# Tuning a nanobody against a Streptomyces MRM3-like domain

How do you grip a surface that offers so few large side chains to hold? This site on the MRM3-like substrate binding domain-containing protein from Streptomyces consists of alanine-rich helices, the neighbouring strands and a few loops, with charged residues scattered among them. A binder has to bury small nonpolar groups without stranding the polar atoms between them.

The binder here was a nanobody (VHH). Every complex was a model, and every binding outcome is a prediction drawn from those models, not a measurement.

Target sequence: MTPIDAIKDPRIATARSLATRAGRDAAGLCLVEGPSLIRQARAAGARLAYVLTSVDATGDDPSLHAELCDAHMPVHTVRAGLLRKITGGAKPVDWLAVAHLPAPCSTVAPAGSPTRRPR

Starting nanobody: QVQLVESGGGSVQAGGSLRLSCAASGNSFPINGTGWFRQAPGKEREGVAALDLILGKTYYADSVKGRFTVSLDNAKNTVYLQMNSLKPEDTALYYCAAATRFHTDGLLRPSVYRYWGQGTQVTVSA

Numbering runs sequentially along each chain and follows no antibody scheme. In the starting model, the nanobody's CDR1 lay against the target's helices, CDR2 reached target R11, T14 and Y50, and CDR3 formed backbone hydrogen bonds with target A26 and A27. All swaps were in the nanobody, and each design was built on and compared with the best so far, the incumbent.

## Design 1: T100->Y/F102->W

The CDR3 pair T100->Y/F102->W gave a large predicted loss. T100 had touched target A26 and hydrogen-bonded to its backbone, while F102 had bonded backbone to backbone with target A27 and rested against target L29, A49 and H100. The variant could not be placed reliably. Two bigger side chains may have crowded this close approach, but neither can be blamed alone.

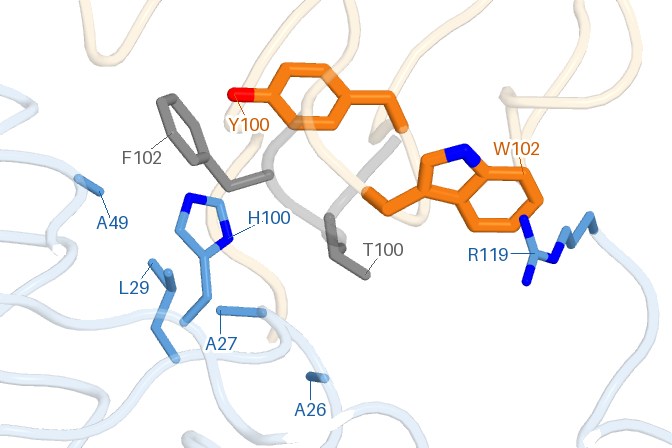
T100->Y/F102->W overlaid on the earlier pose near target A26, A27, L29, A49 and H100, with old side chains gray, new ones orange and target residues blue. Only one of the repeated predictions is pictured each time, with dashes for its possible hydrogen bonds; only those that persist from model to model count as bonds in the text.

## Design 2: N32->W

With N32->W in CDR1, computed binding went down sharply. The asparagine had formed a hydrogen bond with target T14, and the tryptophan version had no dependable binding geometry. A bulky indole probably could not stand in for a compact amide beside that helix.

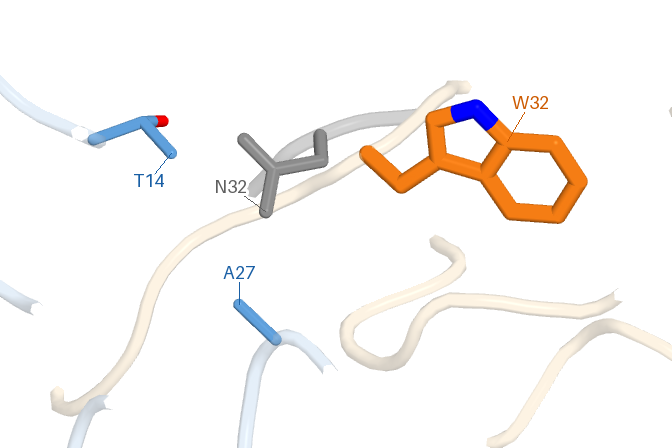
N32->W superimposed on the earlier pose, with target T14 and A27.

## Design 3: L55->T/V112->L

L55->T/V112->L was predicted to destabilize the complex severely. L55 in CDR2 had leaned on target Y50, whereas V112 in CDR3 had no stable contact. The model settled on no convincing arrangement. Shorter, more polar threonine may have given up useful hydrophobic contact, though an indirect effect from position 112 cannot be excluded.

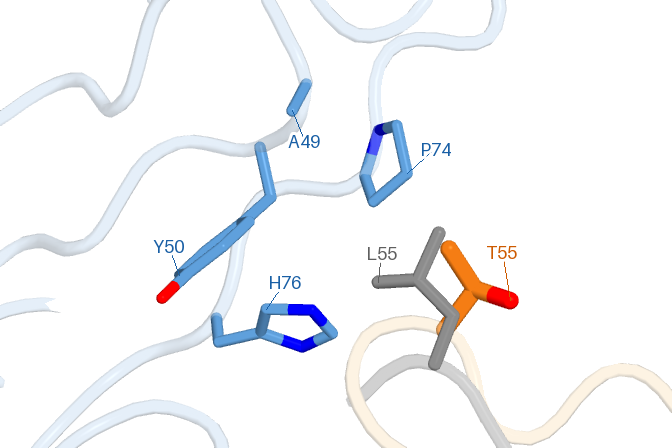
L55->T beside target A49, Y50, P74 and H76.

## Design 4: F29->L/T100->V

A large predicted loss followed F29->L/T100->V. The CDR1 ring of F29 had covered target A22, G23 and A26, and T100 had bonded to the backbone of that same A26. The variant's placement was uncertain. Leucine lacks the flat face and valine the hydroxyl, but the pair does not reveal which mattered.

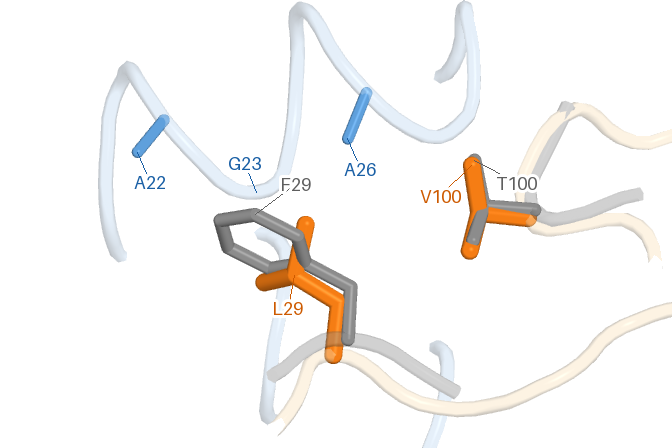
F29->L/T100->V near target A22, G23 and A26.

## Design 5: P30->Y

P30->Y sent computed binding steeply down. This CDR1 proline had nestled against target A13, T14 and S17, and no trustworthy complex emerged with tyrosine. Proline is compact and restrains its loop, so the swap may have spoiled both fit and loop shape.

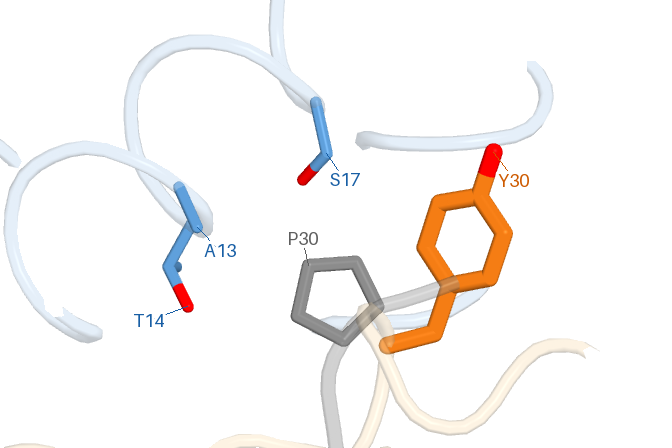
P30->Y laid onto the earlier pose, facing target A13, T14 and S17.

## Design 6: I54->L

The CDR2 swap I54->L brought a predicted gain and became the incumbent. Isoleucine had touched target R11, T14 and Y50. Leucine kept T14 and Y50 but met target P10 in place of R11. The two are isomers, so shape was the likely cause: branching one carbon farther from the backbone may have suited the space between the proline and tyrosine rings.

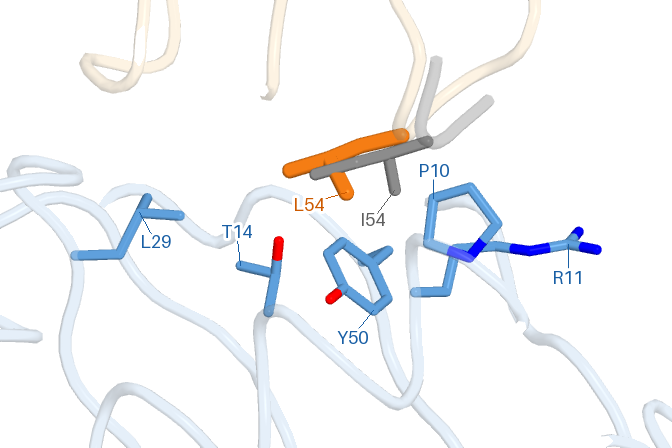
I54->L among target P10, R11, T14, L29 and Y50.

## Design 7: F29->I

Computed binding went down with F29->I, and the incumbent stayed. Where phenylalanine had spanned target A22, G23 and A26, isoleucine reached only A26. Glycine and alanine leave a helix surface shallow and open, and a broad ring probably covers it better than a branched chain.

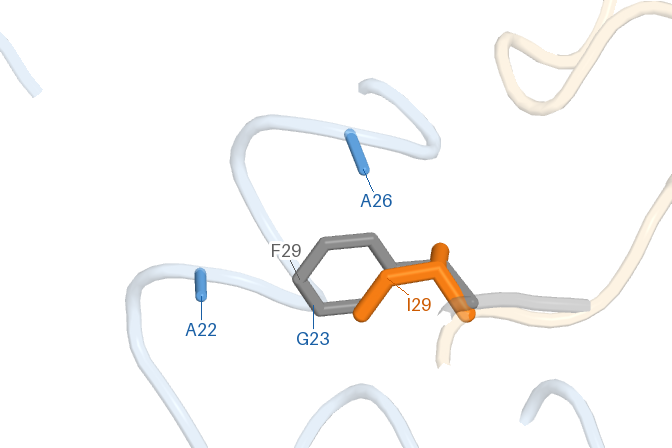
F29->I against target A22, G23 and A26.

## Design 8: P30->E/L54->V

P30->E/L54->V produced a heavy predicted loss. P30 had fitted against target A13, T14 and S17, and L54 against target P10, T14 and Y50. The variant had no well-defined position. Glutamate brought charge to a snug contact and valine shortened a hydrophobic one, so either could have been responsible.

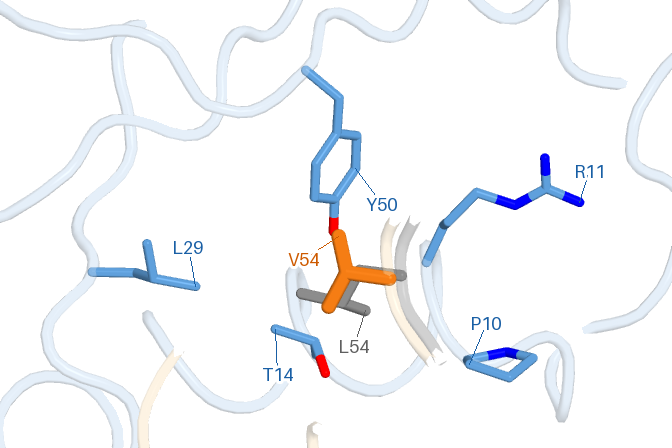
L54->V overlaid on the earlier pose near target P10, R11, T14, L29 and Y50.

## Design 9: F29->M/R101->N

The pair F29->M/R101->N was predicted to destabilize the complex greatly. F29 had lain over target A22, G23 and A26, and R101 in CDR3 had made a backbone-to-backbone hydrogen bond with A26. No reliable complex was modelled. Losing the ring may have hurt, as in design 7, but the asparagine's share could not be separated.

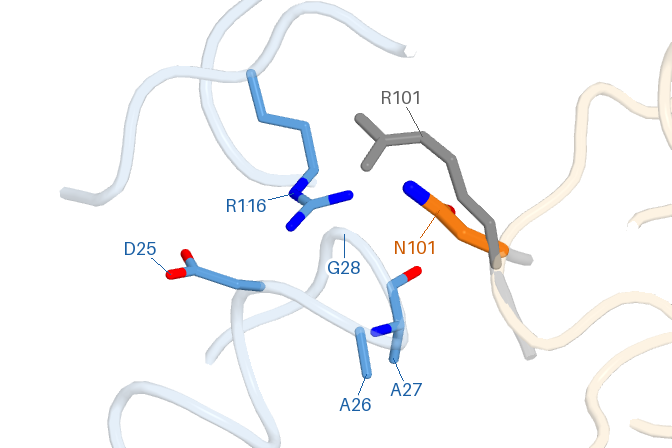
R101->N placed on the earlier pose near target D25, A26, A27 and G28.

## Design 10: T100->L/F102->Y

Computed binding went up with T100->L/F102->Y, and both swaps were carried forward. L100 still touched target A26 but lacked threonine's hydrogen bond. Y102 kept the backbone bond to target A27 and the contacts with target L29 and H100, while losing target A49.

The contacts alone do not explain the gain, and neither swap can take sole credit. Leucine may have covered the alanine better, or tyrosine may have suited a partly exposed spot. The result did show that the threonine's hydrogen bond was dispensable in this combination.

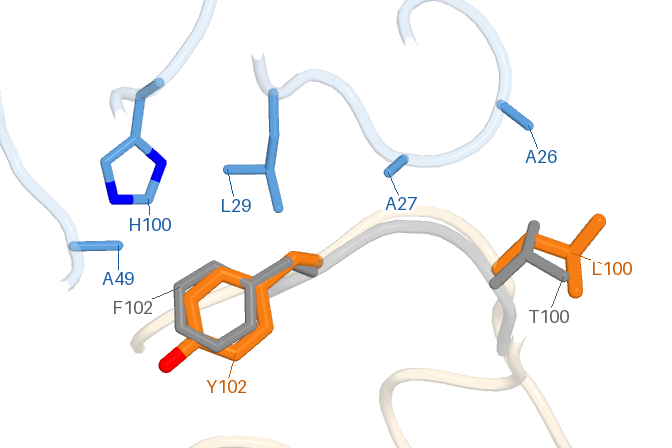
T100->L/F102->Y beside target A26, A27, L29, A49 and H100.

## Design 11: Y102->A

Y102->A gave a predicted loss, so tyrosine stayed. Alanine preserved the backbone bond to target A27 and the contact with target L29, but no longer reached target H100. Elsewhere, the nanobody's T104 picked up that histidine, and its L54 slipped off target P10. The ring seemed to add something the backbone bond could not, perhaps by steadying the whole binding geometry.

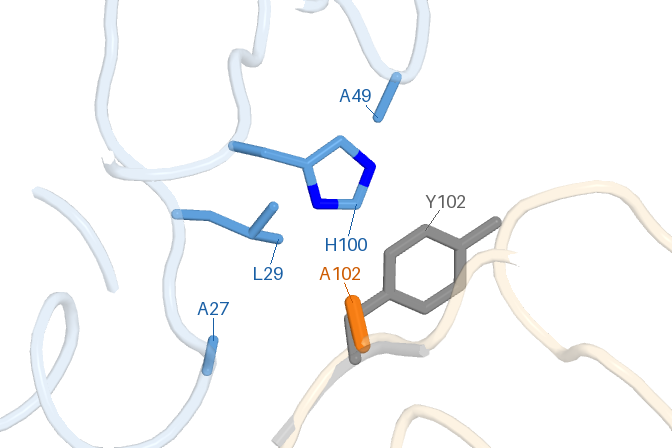
Y102->A with target A27, L29, A49 and H100.

## Design 12: V112->I

V112->I left computed binding essentially unchanged and was not kept. Neither side chain made lasting contact with the target, so the extra carbon presumably had nothing there to bury.

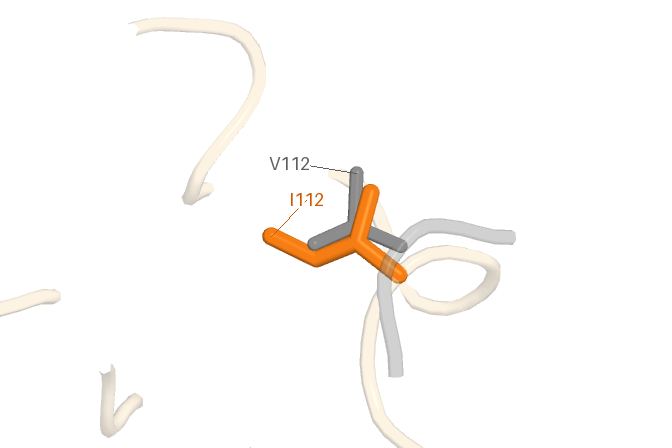
V112->I, with no target residue near enough to be drawn.

## Design 13: L53->I

L53->I in CDR2 was predicted to stabilize the complex and became the incumbent. Leucine had only grazed target P10, whereas isoleucine sat properly against it. The nanobody's framework N74 also gained a hydrogen bond to the backbone of target K8. Branching nearer the backbone may have seated this edge of the nanobody more closely. It was the reverse of the swap favored at position 54, so the preferred isomer depended on the position.

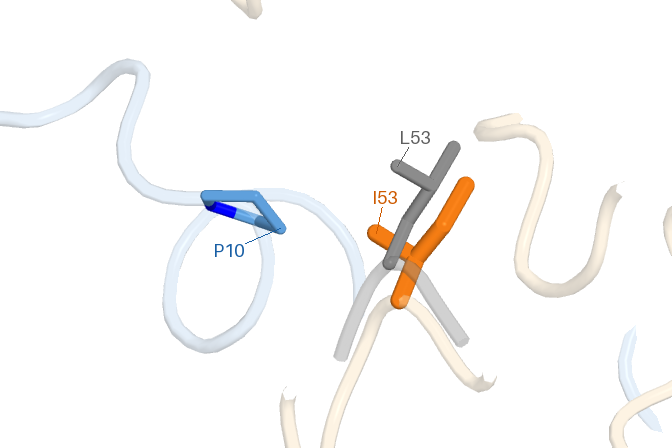
L53->I next to target P10.

## Design 14: R101->Q

On its own, R101->Q caused a large predicted loss. Arginine's contact had been a backbone bond with target A26, which glutamine could also make in principle, yet the variant found no credible placement. The contacts do not account for this. Arginine's charge or length may have helped indirectly, which would also fit the asparagine result in design 9.

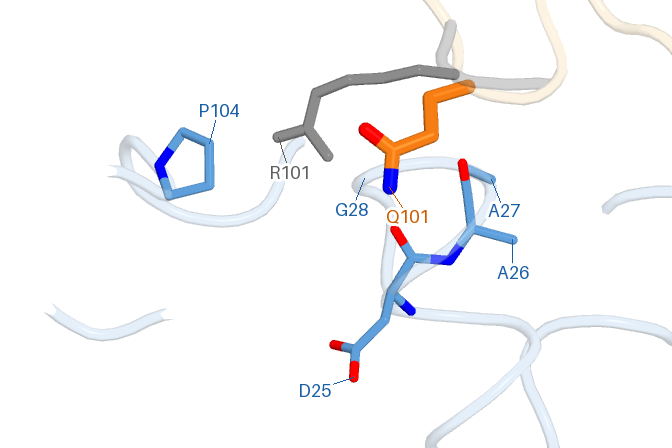
R101->Q superimposed on the earlier pose near target D25, A26, A27 and G28.

## Design 15: S28->D

The CDR1 swap S28->D made no appreciable difference to computed binding, and serine stayed. Neither residue engaged the target consistently, so the added charge probably had no partner to attract or repel.

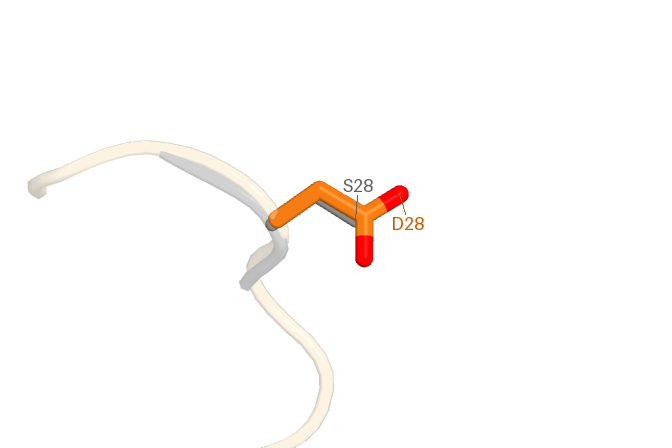
S28->D, with no target residue within drawing range.

## The best design and what this target wants

Design 13 was the best overall. It carried L53->I/I54->L/T100->L/F102->Y and showed a large predicted gain over the start, with a confidently modelled interface.

Final nanobody: QVQLVESGGGSVQAGGSLRLSCAASGNSFPINGTGWFRQAPGKEREGVAALDILLGKTYYADSVKGRFTVSLDNAKNTVYLQMNSLKPEDTALYYCAAALRYHTDGLLRPSVYRYWGQGTQVTVSA

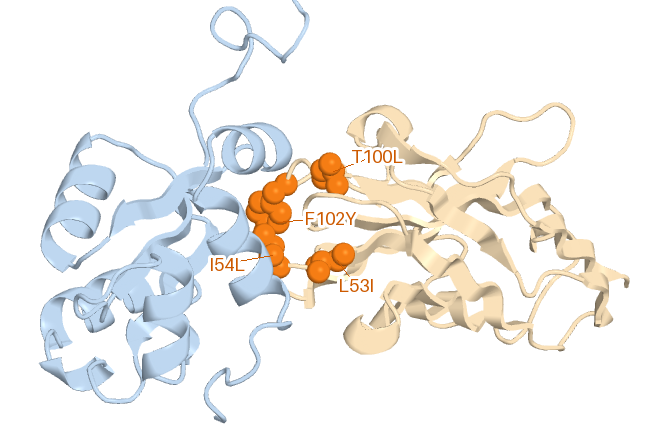
The whole final complex, with the target pale blue, the nanobody pale orange and the side chains that differ from the start as orange spheres.

In CDR1, the predictions favored a flat aromatic at 29 over target A22, G23 and A26, a compact proline at 30 against target A13, T14 and S17, and a small amide at 32 to bond with target T14.

In CDR2, they favored aliphatic side chains of the matching shape: I53 on target P10, and L54 across target P10, T14 and Y50. L55, replaced only as part of a pair, ended up against target P74. Nearby, the nanobody's N74 touched target P10 and bonded to the backbone of target K8.

In CDR3, they favored L100 on target A26 together with Y102 on target L29 and H100, and arginine retained at 101. The backbones of 101 and 102 bonded to target A26 and A27, and the nanobody's T104 bonded to target R47.

The predictions argued against large aromatics at 30 or 32, removing the ring at 29 or 102, and trading R101 for a neutral amide. The single swaps at 28 and 112, away from the target, offered nothing. Every predicted gain came from modestly reshaping hydrophobic or aromatic contacts that were already in place.